The binder covers an acidic surface on Immunity protein 10 from Paracoccaceae, where strands and loops present carboxylates alongside a few aromatic rings.

Target: MADIEIRAQAFWTDTEDGTIAVGFASSEDPDDGYVLFEGTAGAPVKTVYVEVSDEIFGSDDAIEAVAFTDTGFTLTLTPRAASKFGMVREVEVHVAPDDAGGAAALVALKSLLG

Starting antibody Fv: VH: QITLKESGPTLVKPTQTLTLTCTVSGFMFMFNPIHWIRQPPGKALEWLGVIGAKGNAIYNAAFMSRLTITKDNSKNQVVLTMNNMDPVDTATYYCARLVKALRAFLYWGQGTLVTVSS VL: DIQMTQSPSSLSASVGDRVTITCKASQDISDYLAWYQQKPGKAPKLLIYDASTRATGVPDRFSGSGYGTDFTFTISSLQPEDIATYFCQQSYDYPWTFGQGTKLEIK

In silico complex, binder last:
């Protein structure tokens, strides 16, 4: 069902000037796949920028839903964003439960999405 | 803290190749595209191009034939190369980080003057 | 390429005055418009993004408005430290383009 699966091994969190950016990547090589979220703390979710594995597959107003689990999340893209992202509808992200960077990234994402 | 710093200043002669290095720290370089922007004296800023996480660059078509942007992740550096420099290319060159949520350049290097004269 | 045309190119005003600068895009750019302040010898400083949203730490005397093709930047009460060049930038489509700037001076 998920169109893209990312078993995240590299994580990125940056908080500056009221913005939050958080990334989940399969490796330190961006060619292996990643998802990036970037937005303003406290702003509506529709303003959050999402990018999936390539800069050209990026958009705001892209999040239809994010379903969290204890060890990751599933991102469902809006129909418009899915078309722009090459017919990608669902991105499933797995984070190992003992990865401190991954846990921090999940906390940052939850904070961004409210 | 986020910093970007361009190498230079640089004097080049017409027809020579310009090479500028932007050294970046304070954020995860791999996932933050670095843009090059220049400003000729007394004129508007001109966007030159960007290099992304995967090492692929997008160029302004006006400069595409002589412009190359590359990156070295191990050194946190982005390199601009512009061939066949002309006196009209005299400008202050900036590297900058776009904040994608803002669709704007919040972080700029200090800028470096490039003078093209014989 | 999307052309950004600013007006006026220069402006002289007194402390306390309301200052208005306009920027016109050659095509609809929605609200993908930023305003910058640039002092001599310095890199630009972001003031406004998304046409009307102030960047963090920017005084509330600076404001922006507009949508589509016509955009306005306002300083509600000019201060001595506001001497600079101001310019707009569209982020709707590549290549990203900038207005030619408005040089603001104090009488």
């Amino acid at each position: 069902m998920a169109d893209i699966e990312i078993r995240a091994q590299a994580f990125w969190t940056d908080t500056e000037d009221g913005t939050i950016a958080v990334g989940f990547a399969s490796s330190e090589d961006p060619d292996d796949g990643y998802v990036l979220f970037e937005g303003t703390a406290g702003a509506p979710v529709k303003t959050v920028y999402v990018e999936v594995s390539d800069e050209i597959f990026g958009s705001d107003d892209a999040i239809e839903a994010v379903a969290f689990t204890d060890t990751g999340f599933t991102l469902t893209l809006t129909p418009r964003a899915a078309s722009k992202f090459g017919m990608v509808r669902e991105v499933e992200v797995h984070v190992a439960p003992d990865d401190a960077g991954g846990a921090a990234a999940l906390v940052a994402l939850k904070s961004l999405l409210g | 803290q986020i910093t970007l710093k361009e190498s230079g200043p640089t004097l080049v002669k017409p027809t020579q190749t310009l090479t500028l290095t932007c050294t970046v720290s304070g954020f995860m370089f791999m996932f933050n595209p670095i843009h090059w922007i220049r400003q000729p004296p007394g004129k508007a800023l001109e966007w030159l191009g960007v290099i992304g996480a995967k090492g692929n660059a997008i160029y302004n078509a006006a400069f595409m034939s002589r412009l190359t942007i590359t990156k070295d992740n191990s050194k946190n550096q982005v390199v601009l190369t512009m061939n066949n420099m002309d006196p009209v290319d005299t400008a202050t060159y900036y590297c900058a980080r776009l904040v994608k949520a803002l669709r704007a350049f919040l972080y700029w290097g200090q800028g470096t003057l490039v003078t093209v004269s014989s | 390429d999307i052309q950004m045309t600013q007006s006026p190119s220069s402006l002289s005003a007194s402390v306390g005055d309301r200052v208005t600068i306009t920027c016109k895009a050659s095509q609809d750019i929605s609200d993908y418009l930023a305003w910058y302040q640039q002092k001599p010898g310095k890199a630009p400083k972001l003031l406004i993004y998304d046409a009307s949203t102030r960047a963090t730490g920017v005084p509330d005397r600076f404001s922006g408005s507009g949508y589509g093709t016509d955009f306005t930047f306002t300083i509600s009460s000019l201060q001595p430290e506001d001497i600079a060049t101001y310019f707009c930038q569209q982020s709707y489509d590549y290549p990203w383009t900038f207005g030619q700037g408005t040089k603001l001076e104090i009488k």

H: and L: mark the binder's heavy and light chains, and residues without a prefix belong to the target. Numbering runs sequentially along each chain. All structures and outcomes here are computed, with no experiment to confirm them.

## Candidate 1

Q: Does H:R97P with H:Y107D tend to improve or spoil binding?

A: It tends to spoil predicted binding. H:R97 forms a salt bridge with E38, and H:Y107 hydrogen-bonds to E16. The variant cannot be placed reliably, but removing a positive charge and adding a negative one probably suits this surface poorly.

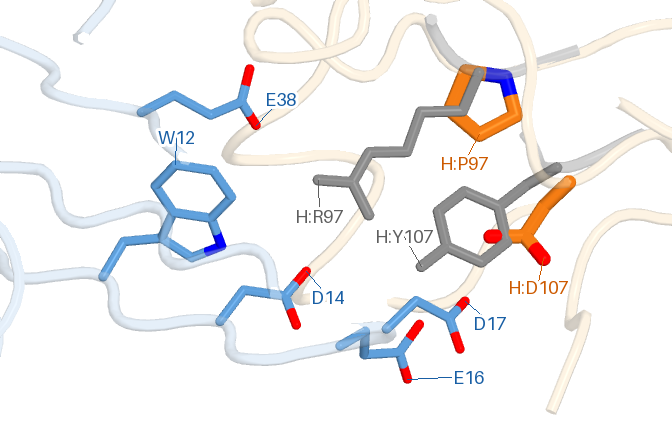
H:R97P and H:Y107D are overlaid on the earlier pose near E16 and E38, with old side chains gray, new ones orange and target residues blue. Dashes in these pictures mark polar contacts in a single prediction; a bond that most other predictions lack is treated as absent in the text.

## Candidate 2

Q: Is H:N32F predicted to improve on the running best?

A: Yes, greatly. Asparagine has no steady partner, whereas phenylalanine rests against W12, joining H:M28 and H:F31. Covering more of that nonpolar ring probably explains the gain. This becomes the running best.

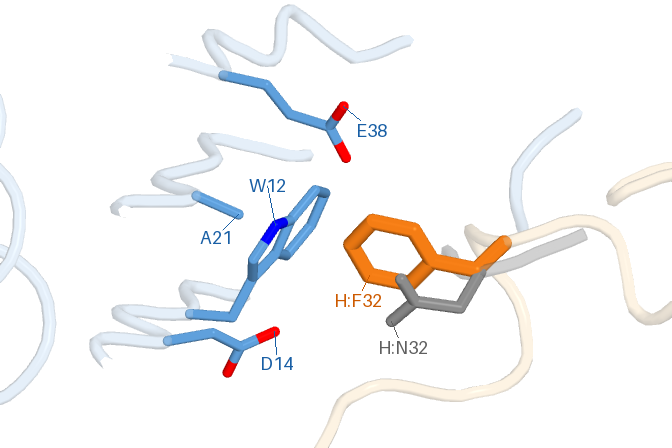
H:N32F is shown with W12, D14, A21 and E38.

## Candidate 3

Q: Is binding preserved with H:A53D?

A: No, predicted binding is reduced. Alanine hydrogen-bonds to E55 through its backbone. Aspartate bonds to Y34 but brings its charge close to E51 and E55, where repulsion likely outweighs that bond.

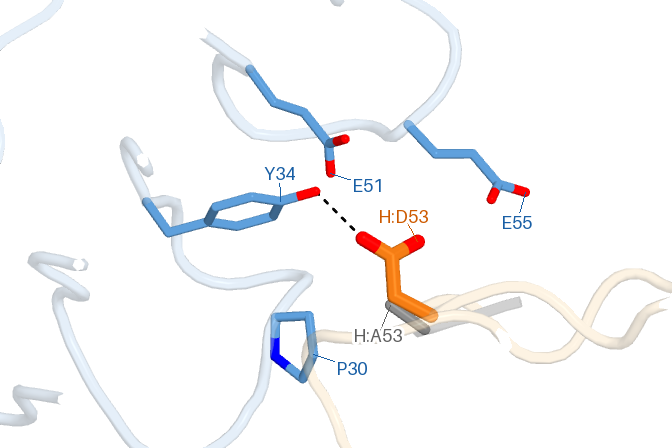
H:A53D is shown with Y34, E51 and E55.

## Candidate 4

Q: Gain, loss or no change from H:K100R?

A: A predicted loss. Lysine lies against Y49 and pairs with E51. Arginine keeps both, touches L36 and bridges to E38, but H:R97 loses its own E38 bridge. The larger group may compete with its neighbour.

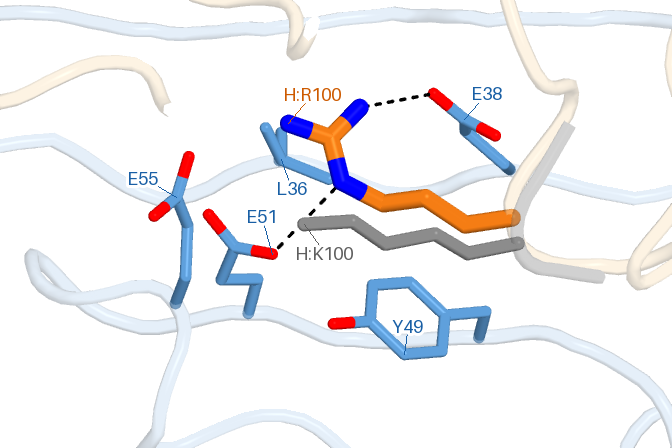
H:K100R appears with L36, E38, Y49 and E51.

## Candidate 5

Q: Does H:A101I help or harm binding?

A: It harms predicted binding badly. Isoleucine keeps alanine's E38 contacts and reaches G39, T40 and Y49, yet the salt bridge from H:R103 to D60 disappears. Branched, nonpolar bulk may shift the loop.

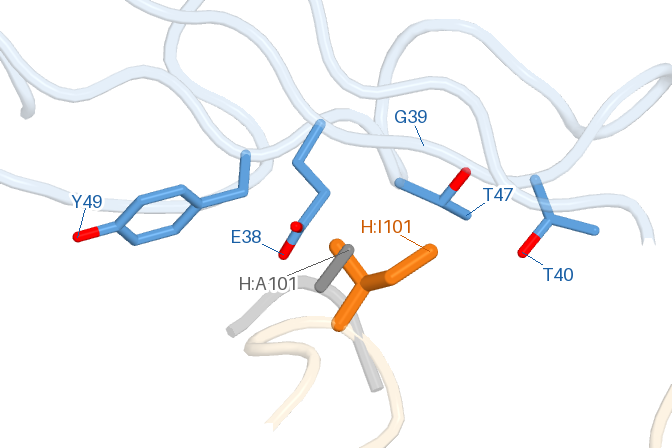
H:A101I appears with E38, G39, T40 and Y49.

## Candidate 6

Q: Should we expect H:V99K with H:Y107H to beat the running best?

A: No, the prediction is a step backward. Valine only grazes the target, while lysine bridges to D14 and E38. Histidine keeps tyrosine's E16 contact and adds a hydrogen bond. However, H:I2 lets go of D14 and E16, which may offset these additions.

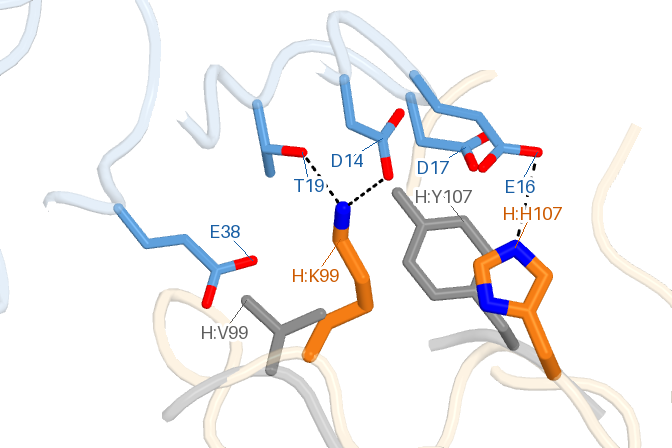
H:V99K and H:Y107H appear with D14, E16, T19 and E38.

## Candidate 7

Q: Does binding hold up under H:M30Y and H:R97Y?

A: No, it is predicted to fall sharply. H:M30 touches P30, and H:R97 pairs with D14 and E38. The variant has no trustworthy placement, so losing arginine's charge is only a suspected cause.

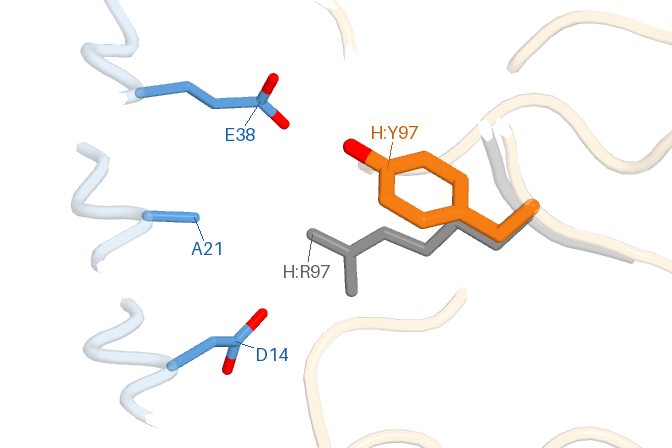
H:R97Y is overlaid on the earlier pose near D14 and E38.

## Candidate 8

Q: Gain, loss or no change from H:M30P with L:A55H?

A: A predicted gain. Proline keeps methionine's contact with P30, and histidine brushes D17 and T19, where alanine has no steady partner. H:F31 also reaches D29, and H:A53 meets P30. Proline may steady its loop, though neither swap is tested alone. Both carry forward.

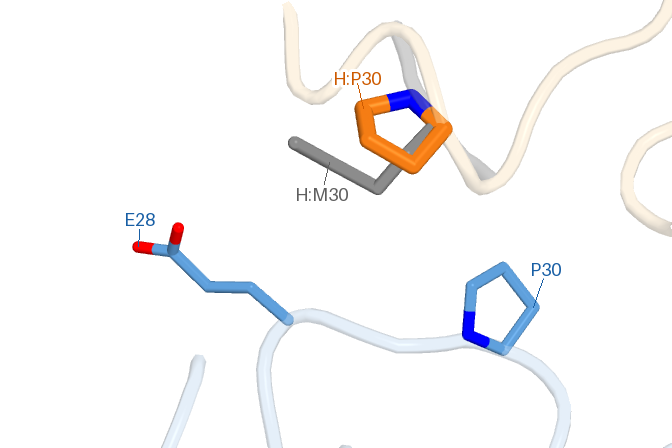
H:M30P is shown with E28 and P30.

## Candidate 9

Q: Do H:F32N and H:K54S together improve or spoil binding?

A: They spoil predicted binding severely. Asparagine merely skims W12, undoing the favourable phenylalanine contact. Serine bonds to E55 but gives up lysine's salt bridges to D31 and D54. Both losses plausibly contribute.

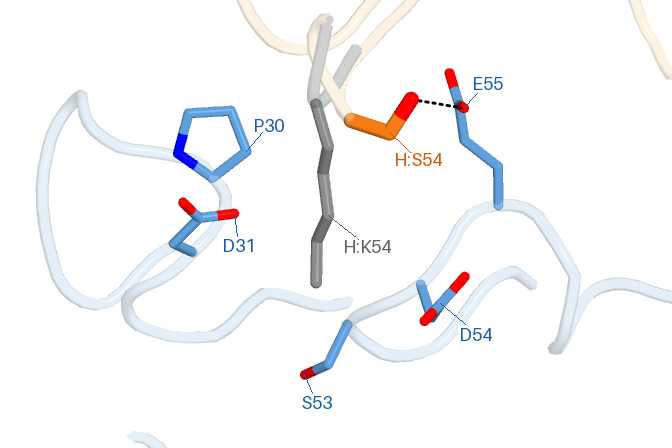
H:K54S is shown with D31, D54 and E55.

## Candidate 10

Q: Is H:F32E with L:Y49N a predicted improvement?

A: No, a long step backward, and the binder sits differently. Glutamate abandons W12 and lies near the like-charged E55, while asparagine loses tyrosine's hydrogen bond to T40. Either swap could drive the shift.

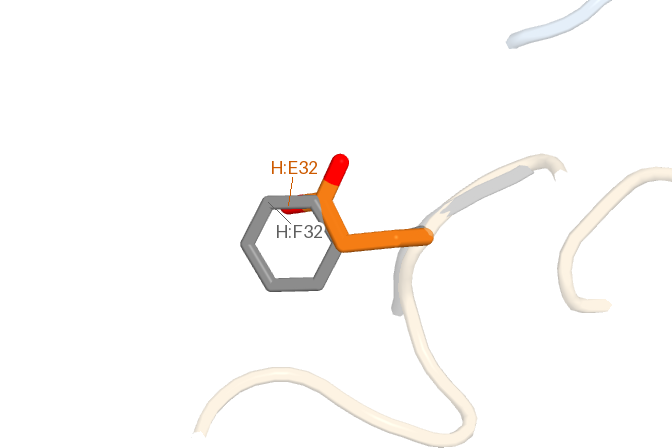
H:F32E is shown with the old binder overlaid on the new pose and no target residue near enough to draw.

## Candidate 11

Q: Is binding preserved with H:P30S and H:N56D?

A: No, it is predicted to weaken. Serine trades proline's packing against P30 for a hydrogen bond to the E28 backbone. Neither residue at H:56 makes steady contact, though added negative charge may be unwelcome even at a distance.

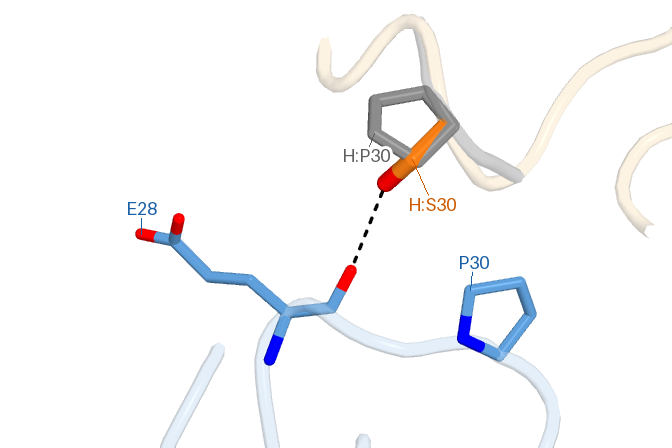
H:P30S appears with E28 and P30.

## Candidate 12

Q: Gain, loss or no change from H:R103W?

A: A large predicted loss. Arginine pairs with D60, whereas tryptophan finds no lasting partner. Since this swap stands alone, it suggests that the salt bridge matters considerably.

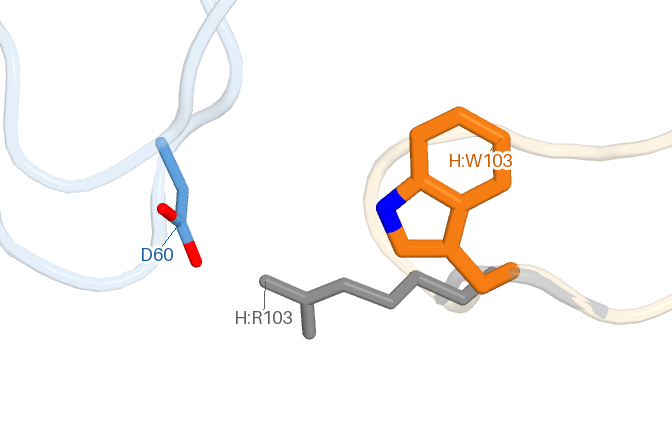
H:R103W appears with D60.

## Candidate 13

Q: Does H:P33Y with H:V99W strengthen or weaken binding?

A: It greatly weakens predicted binding. Tyrosine keeps proline's E55 contact and hydrogen-bonds to E51 and the E55 backbone. Tryptophan presses on T19, I20 and A21, where valine hardly reaches. H:K54 loses contacts with D31 and S53, so the added bulk may disturb the fit.

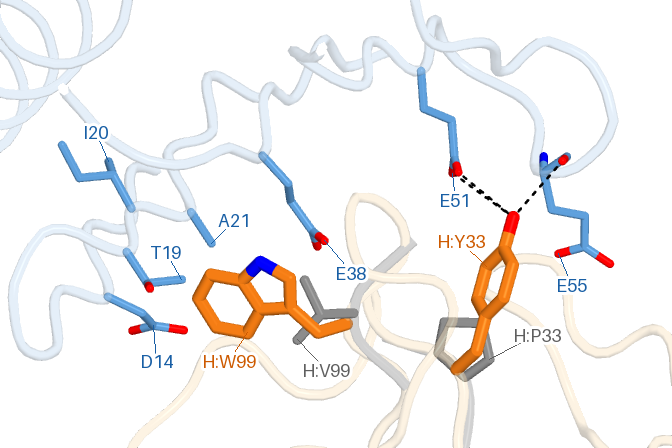
H:P33Y and H:V99W appear with T19, I20, A21, E51 and E55.

## Candidate 14

Q: Are H:F27R and H:R103T predicted to improve on the running best?

A: No, they are a major setback. H:R27 exchanges phenylalanine's faint D14 contact for a salt bridge to E28, but H:T103 loses the D60 bridge. As with H:R103W, that loss is the likely cost.

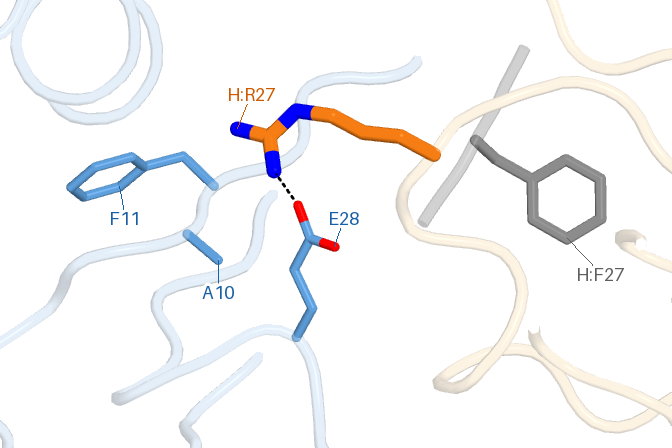
H:F27R appears with A10, F11 and E28, with the old binder overlaid on the new pose.

## Candidate 15

Q: Is binding maintained with H:A53H and L:Y49L?

A: No, predicted binding drops. Histidine keeps alanine's contacts and bonds to Y34, but neighbouring H:K54 loses its bond to S53, perhaps through crowding. Leucine cannot make tyrosine's hydrogen bond to T40, and H:R97 loses E38. The blame cannot be apportioned.

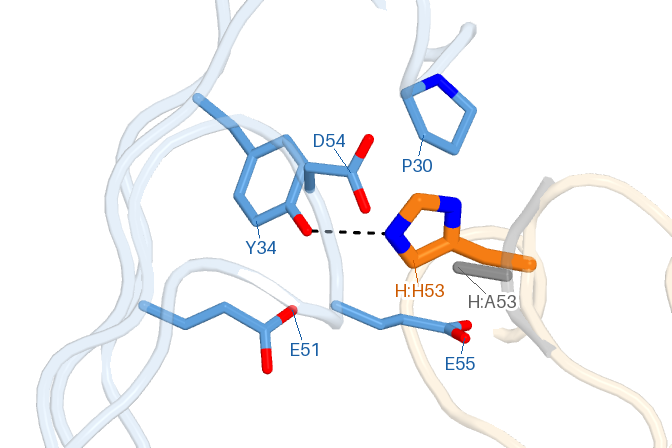
H:A53H is shown with P30, Y34 and E55.

## Candidate 16

Q: Gain, loss or no change from H:A101N with L:W96Y?

A: A predicted gain. Asparagine gives up alanine's backbone bond to E38, but lies against E38 and G39 and hydrogen-bonds to T40. The bridges from H:K54 to D31 and H:R97 to D14 lapse. Neither residue at L:96 makes steady contact, so the polar amide is the likelier contributor, though it is not tested alone. Both swaps carry forward.

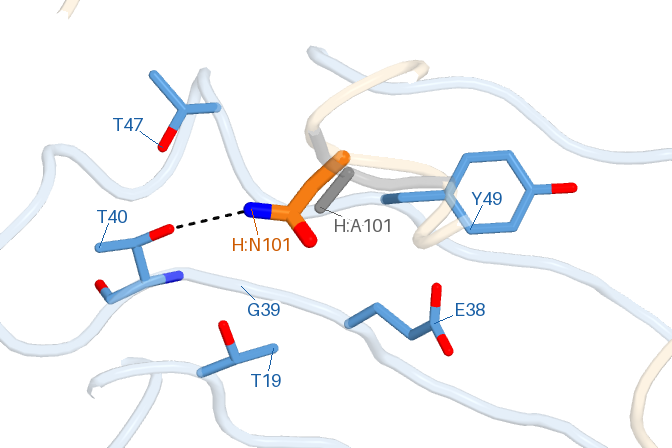
H:A101N is shown with E38, G39 and T40.

## What the target wants

Candidate 16 is the best overall, carrying H:M30P, H:N32F, H:A101N, L:A55H and L:W96Y. Its predicted binding is far better than the start's, and its interface is modelled with confidence.

Final design: VH: QITLKESGPTLVKPTQTLTLTCTVSGFMFPFFPIHWIRQPPGKALEWLGVIGAKGNAIYNAAFMSRLTITKDNSKNQVVLTMNNMDPVDTATYYCARLVKNLRAFLYWGQGTLVTVSS VL: DIQMTQSPSSLSASVGDRVTITCKASQDISDYLAWYQQKPGKAPKLLIYDASTRHTGVPDRFSGSGYGTDFTFTISSLQPEDIATYFCQQSYDYPYTFGQGTKLEIK

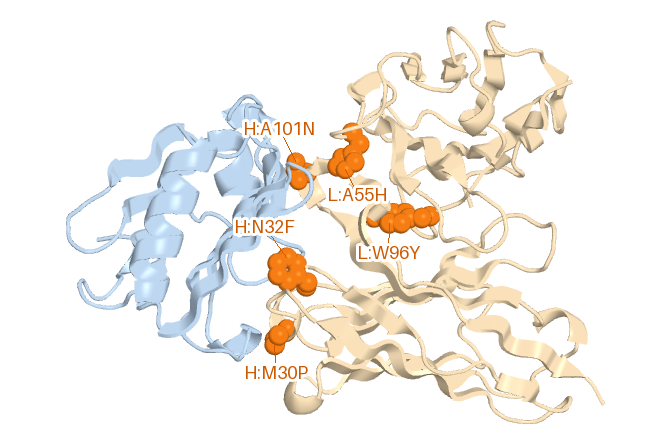
The final complex shows the target in pale blue, the binder in pale orange and side chains changed from the start as orange spheres.

The predictions favor nonpolar cover around W12 and P30. Phenylalanine at H:32 has the clearest support, alongside H:M28, H:F31 and, less certainly, H:P30. They also favor well-placed positive charges: H:R103 at D60, H:R97 at E38, H:K54 at D54, and lysine rather than arginine at H:100 for E51. Paired swaps suggest that T40 suits hydrogen-bonding partners, here H:N101 and L:Y49.

They disfavor acidic side chains near E51 and E55, isoleucine at H:101 and, more tentatively, larger residues at H:33, H:53 and H:99. On this surface, extra contacts often fail to improve predicted binding when existing ones are displaced.